Student: Which surface of the target does this nanobody cover?

Tutor: The target is an acyl-CoA thioesterase from Alphaproteobacteria, and the binder lies across its strands, a neighbouring helix and nearby loops. Every structure and outcome here is a prediction, with no experiment behind it.

Student: I number each chain sequentially, without an antibody scheme.

The target is: MEKHPQARAPDHVFGLTVSFGDCDPAGIVFYPNFYRWFDACFHDFLSARAEGHAALCTRLGAIGIGLIDSGAAFRNPLRPGDRLTLELRLDRWSSRSLRLAYHGHCDGRLIVEGHELRGIFVEGADGIRAGPMGPLQAILCA

The starting binder is: QVQLVESGGGLVQVGGSLRLSCVVSGSIARSFVIGWYRQAPGKRREMVADILGVSNIEYAGSVKGRFTISRDNAKKTSYLQMNNVKPEDTGVYYCRLELSGSYWGQGTQVTVSS

Each trial modifies the best design so far, the parent. Might the binder's Leu52 to Ile with Leu99 to Val be expected to bind more poorly?

Tutor: Yes, much more poorly. In the parent, CDR2's Leu52 makes a backbone hydrogen bond with target Gly15 and rests against Leu16 and Arg83, while CDR3's Leu99 only grazes the target. Branching nearer the backbone could disturb that bond, but the variant has no reliable pose to show it.

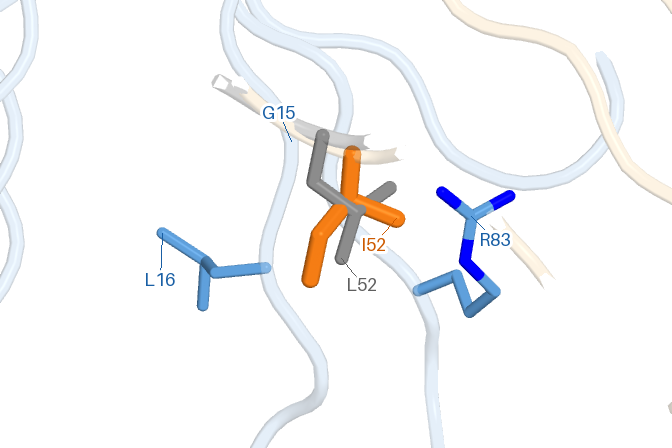
Leu52 to Ile near target Gly15, Leu16 and Arg83, with the old side chain gray, the new orange and target residues blue. Only one of the repeated predictions is pictured each time, with dashes for its possible hydrogen bonds; the discussion ignores those that don't recur across predictions.

Student: Does Ser55 to Arg with Leu99 to Gly gain or lose affinity?

Tutor: It loses a great deal of predicted affinity. CDR2's Ser55 skims target Asp44, and Leu99 skims target Pro10, Val13 and Glu87. The variant cannot be placed confidently, and such faint original contacts don't explain why.

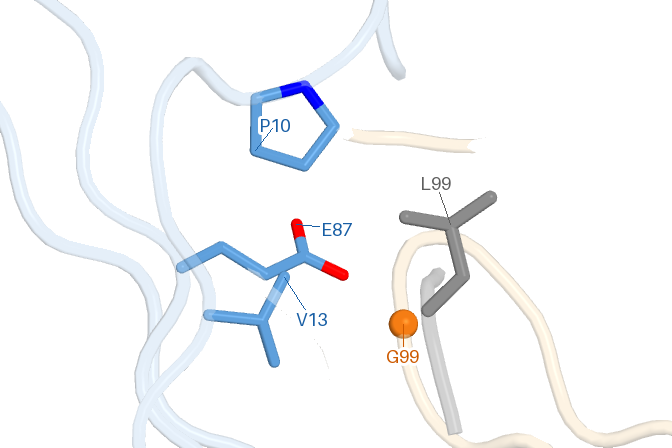
Leu99 to Gly, laid onto the parent's pose, near target Pro10, Val13 and Glu87.

Student: Can I order Glu58 to Asp with Gly101 to Glu without worrying about binding?

Tutor: No, predicted binding drops sharply. CDR2's Glu58 hydrogen-bonds to target Thr17 and forms a salt bridge with Arg83. Aspartate, one carbon shorter, keeps neither, so reach may matter. Position 101 in CDR3 makes no lasting contact either way, though its new charge could contribute.

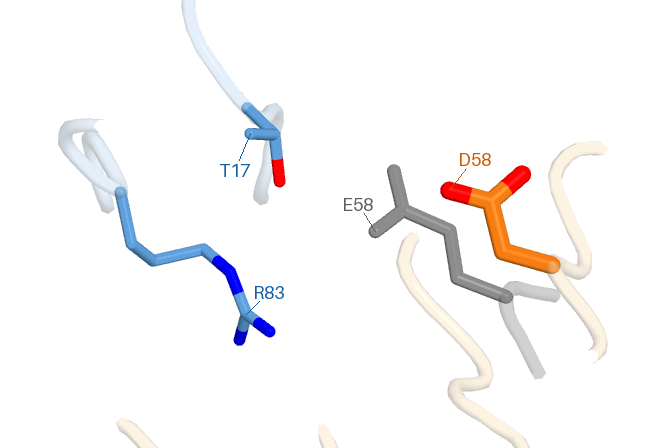
Glu58 to Asp near target Thr17 and Arg83.

Student: Is Arg30 to Asp with Gly53 to Arg likely to be harmful?

Tutor: Yes, it is predicted to be very harmful. CDR1's Arg30 lies against target Arg49 despite their like charges, and hydrogen-bonds to the target's Ala142 backbone. Aspartate sounds complementary, but no dependable pose emerges. Arginine might also crowd the spot where CDR2's Gly53 brushes target Phe14 and Asp44.

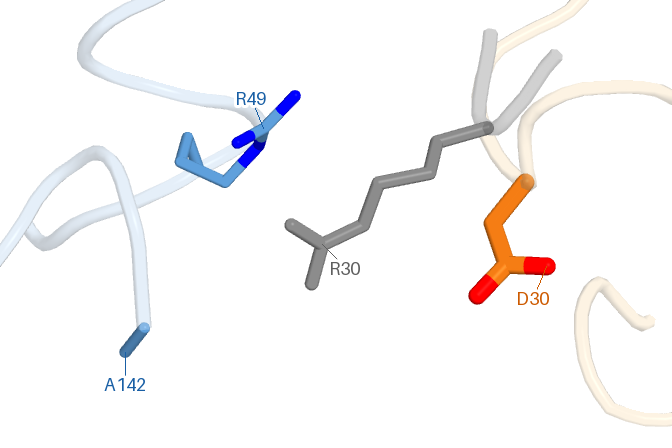
Arg30 to Asp, laid onto the parent's pose, near target Arg49 and Ala142.

Student: Would you keep or drop Ile28 to Leu with Asn56 to Asp?

Tutor: Drop it; modelled binding suffers badly. CDR1's Ile28 has no steady contact, but CDR2's Asn56 hydrogen-bonds to the target's Gly15 backbone. Aspartate cannot donate a hydrogen bond as the amide can, a possible cause, though the variant's placement is uncertain.

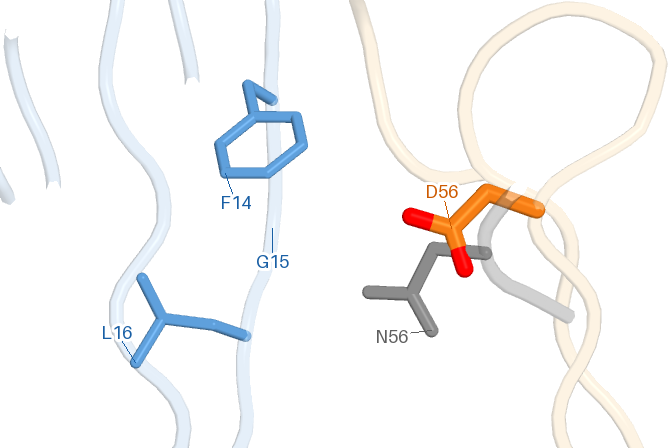
Asn56 to Asp, laid onto the parent's pose, near target Phe14, Gly15 and Leu16.

Student: Might Ala29 to Pro with Val54 to Ile be expected to bind more poorly?

Tutor: Yes, poorer binding is expected. In CDR1, proline turns alanine's light touch on target Pro10 into packing. In CDR2, Val54 nestles against the target helix at Asp44, Ser47 and Ala48. Isoleucine keeps the backbone hydrogen bond to Asp44 but loses Ser47. Either a poorer fit there or a stiffened CDR1 could be responsible.

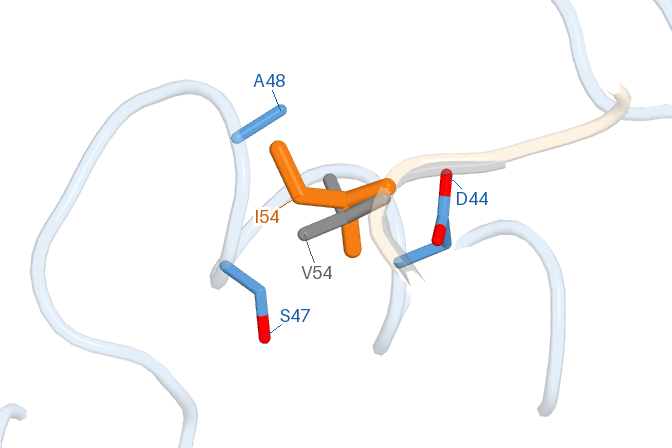
Val54 to Ile near target Asp44, Ser47 and Ala48.

Student: Does Gly53 to Arg with Val54 to Met gain or lose affinity?

Tutor: It loses heavily in the prediction, with no trustworthy pose. Both substitutions lengthen side chains beside target Asp44, where glycine and valine sit in the parent. Arg53 now features in two large losses, which suggests limited room without proving it.

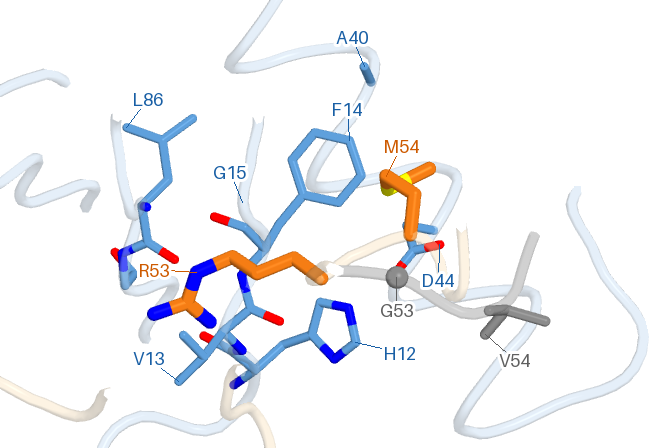
Val54 to Met and Gly53 to Arg, laid onto the parent's pose, near target residues including Phe14 and Asp44.

Student: Can I safely order Asp50 to Glu with Leu99 to Phe?

Tutor: No, binding likely falls steeply. CDR2's Asp50 forms a salt bridge with target Arg83, which a longer acid may misalign, and phenylalanine adds bulk near target Val13. Without a settled pose, both remain guesses.

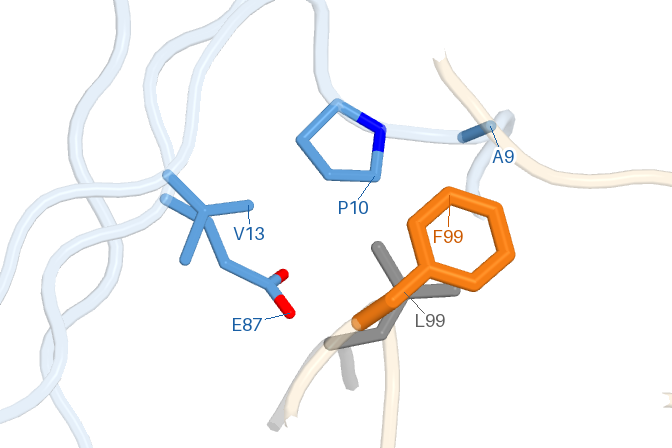
Leu99 to Phe near target Ala9, Pro10, Val13 and Glu87.

Student: Is Ile34 to Val with Leu99 to Gly likely to be harmful?

Tutor: No, it is predicted to be beneficial and becomes the parent. CDR1's position 34 has no steady target contact before or after. Glycine still grazes target Val13 and Glu87 but leaves Pro10, so the contacts don't explain the gain. Since Gly99 is acceptable here, Arg55 becomes the likelier cause of the earlier loss.

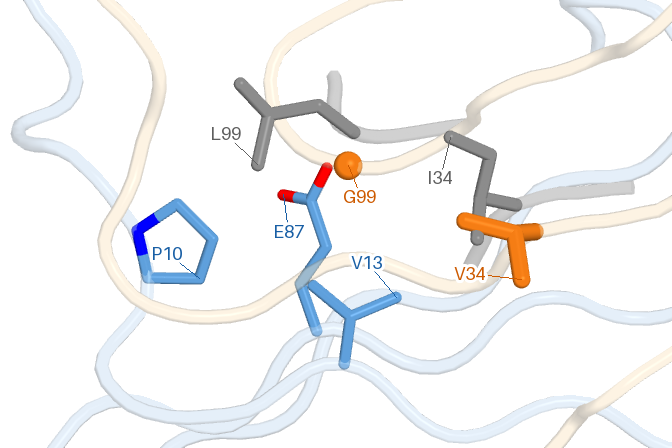
Leu99 to Gly and Ile34 to Val, with target Pro10, Val13 and Glu87.

Student: Would you keep or drop Ser31 to Tyr with Phe32 to Met?

Tutor: Drop it; predicted binding is far weaker. CDR1's Ser31 hydrogen-bonds to target His12 and the Val13 backbone. Tyrosine leans on His12 and Ala48 but makes neither bond. Methionine loses Phe32's faint touch on Val13, and binder Asn56 loses its bond to Gly15. The added bulk apparently fails to compensate.

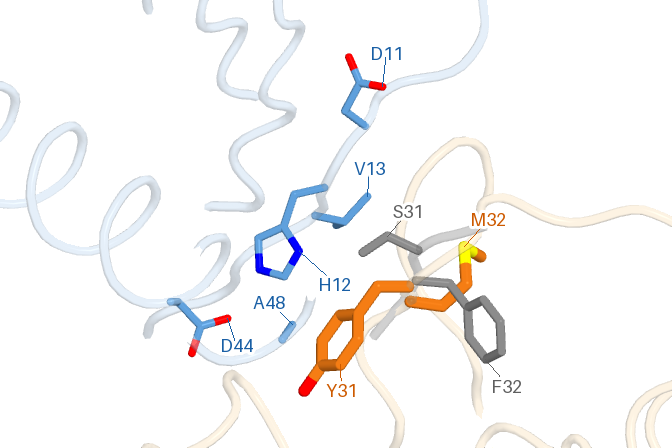
Ser31 to Tyr and Phe32 to Met near target Asp11, His12, Val13, Asp44 and Ala48.

Student: Might Ser31 to Gln with Glu98 to Ile be expected to bind more poorly?

Tutor: Yes, far more poorly. Glutamine touches target His12 but, although polar, loses both of serine's hydrogen bonds. In CDR3, isoleucine meets target Thr85 as glutamate does. Binder Leu52 slips off target Arg83, and new polar contacts from binder Arg30, Arg96 and Ser100 don't rescue the design.

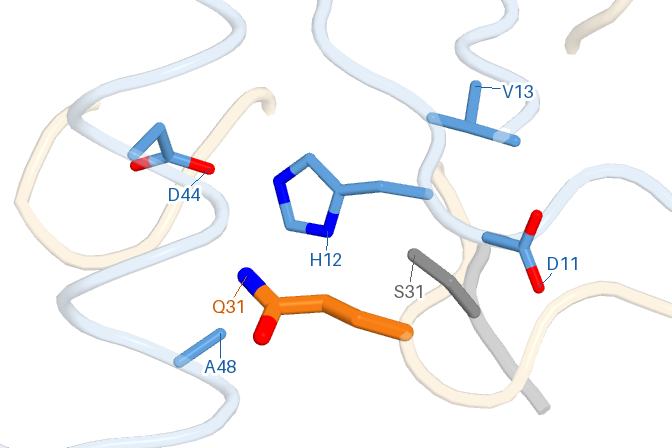
Ser31 to Gln near target Asp11, His12, Val13, Asp44 and Ala48.

Student: Does Arg30 to Tyr with Gly101 to Arg gain or lose affinity?

Tutor: It gains predicted affinity and becomes the parent. Tyrosine lies against target Arg49 without the charge repulsion, and its backbone bonds to that of Asp11. Binder Ala29 now meets Asp11 and His12, while Ser31 trades its earlier Val13 bond for one between backbones. Some packing on target His12 and Leu16 is lost. Arg101 makes no steady contact, so CDR1 settling along the strand is the likelier explanation.

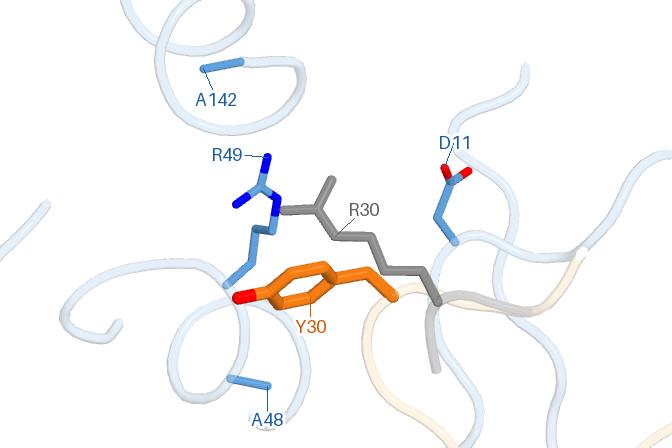
Arg30 to Tyr near target Asp11, Ala48, Arg49 and Ala142.

Student: Can I order Tyr30 to Arg with Gly99 to Leu without risking binding?

Tutor: No, a large predicted drop follows. Arginine regains the bond to target Ala142 but again faces Arg49. The backbone bonds to Asp11 and Val13 vanish, along with Ala29's packing, while Leu99 makes only glancing contacts. This supports tyrosine at 30, although two positions revert together.

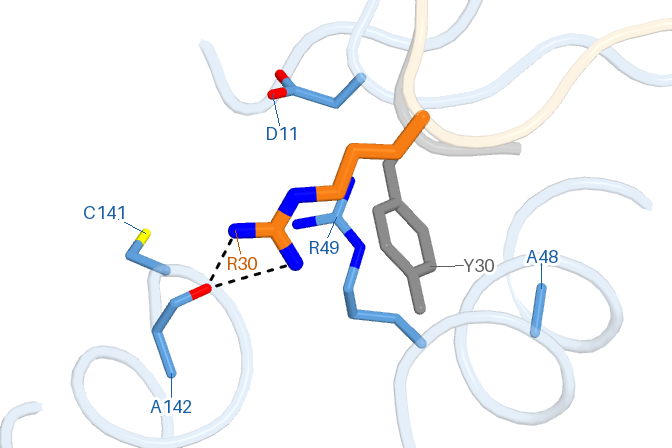
Tyr30 to Arg near target Asp11, Ala48, Arg49, Cys141 and Ala142.

Student: Is Ser27 to Glu with Gly53 to Ser likely to be harmful?

Tutor: No, it is predicted to help, and both are carried forward. CDR1's position 27 only brushes target Ala9 either way. Ser53 sits against target Phe14, which glycine hardly reaches, though binder Glu98 loses a hydrogen bond to Thr85. Serine may fill a space too small for arginine, but its effect isn't isolated.

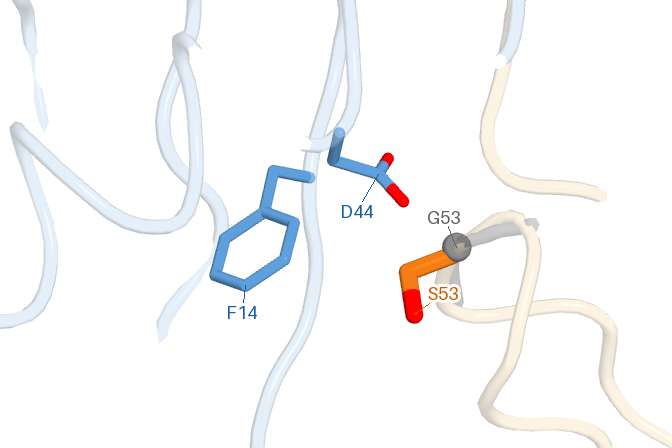
Gly53 to Ser near target Phe14 and Asp44.

Student: Would you keep or drop Ser31 to Ala with Ser100 to Thr?

Tutor: Drop it; computed binding suffers greatly. Alanine loses Ser31's bonds to target His12 and Val13, and binder Ala29 and Tyr30 let go of Asp11. In CDR3, threonine keeps Ser100's hydrogen bonds to target Glu87 but loses the packing against His105. The serine hydroxyl at 31 may anchor CDR1, since all three replacements accompany large losses.

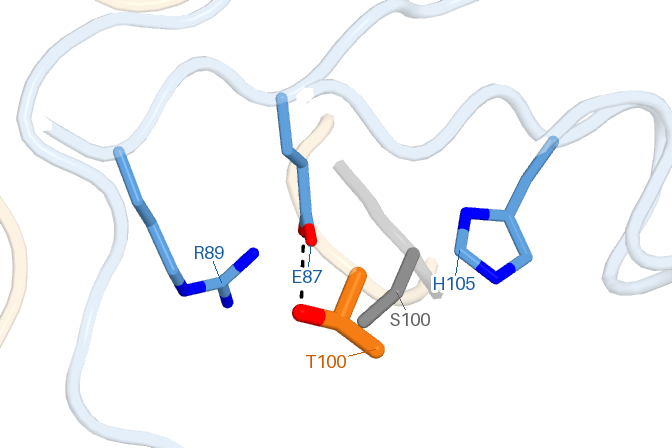
Ser100 to Thr near target Glu87, Arg89 and His105.

Student: Which design is best overall?

Tutor: The one combining Glu27, Tyr30, Val34, Ser53, Gly99 and Arg101. It has a confidently modelled interface and is predicted to bind far better than the start.

Its sequence is: QVQLVESGGGLVQVGGSLRLSCVVSGEIAYSFVVGWYRQAPGKRREMVADILSVSNIEYAGSVKGRFTISRDNAKKTSYLQMNNVKPEDTGVYYCRLEGSRSYWGQGTQVTVSS

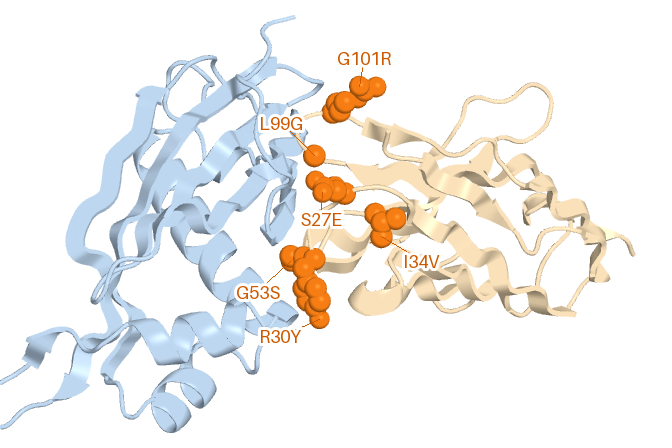
The final complex, with the target pale blue, the binder pale orange and side chains that differ from the start as orange spheres.

Student: So what does this target want from a binder?

Tutor: The predictions favor backbone pairing with the target's strand: binder Tyr30 with Asp11, Ser31 with Val13 and Leu52 with Gly15. They favor an uncharged aromatic at 30 beside target Arg49, and small hydroxyl side chains at 31 for His12 and at 100 for Glu87. Binder Ala29 and Val33 supply compact packing, Ser53 meets target Phe14, and Val54 fits the helix. Binder Asp50 and Glu98 provide acids for target Arg83.

They disfavor replacing Ser31, a charge at 30, long side chains at 53 through 55, and changing the length of the acids at 50 and 58. Because every trial pairs two substitutions, each single-position preference remains an inference.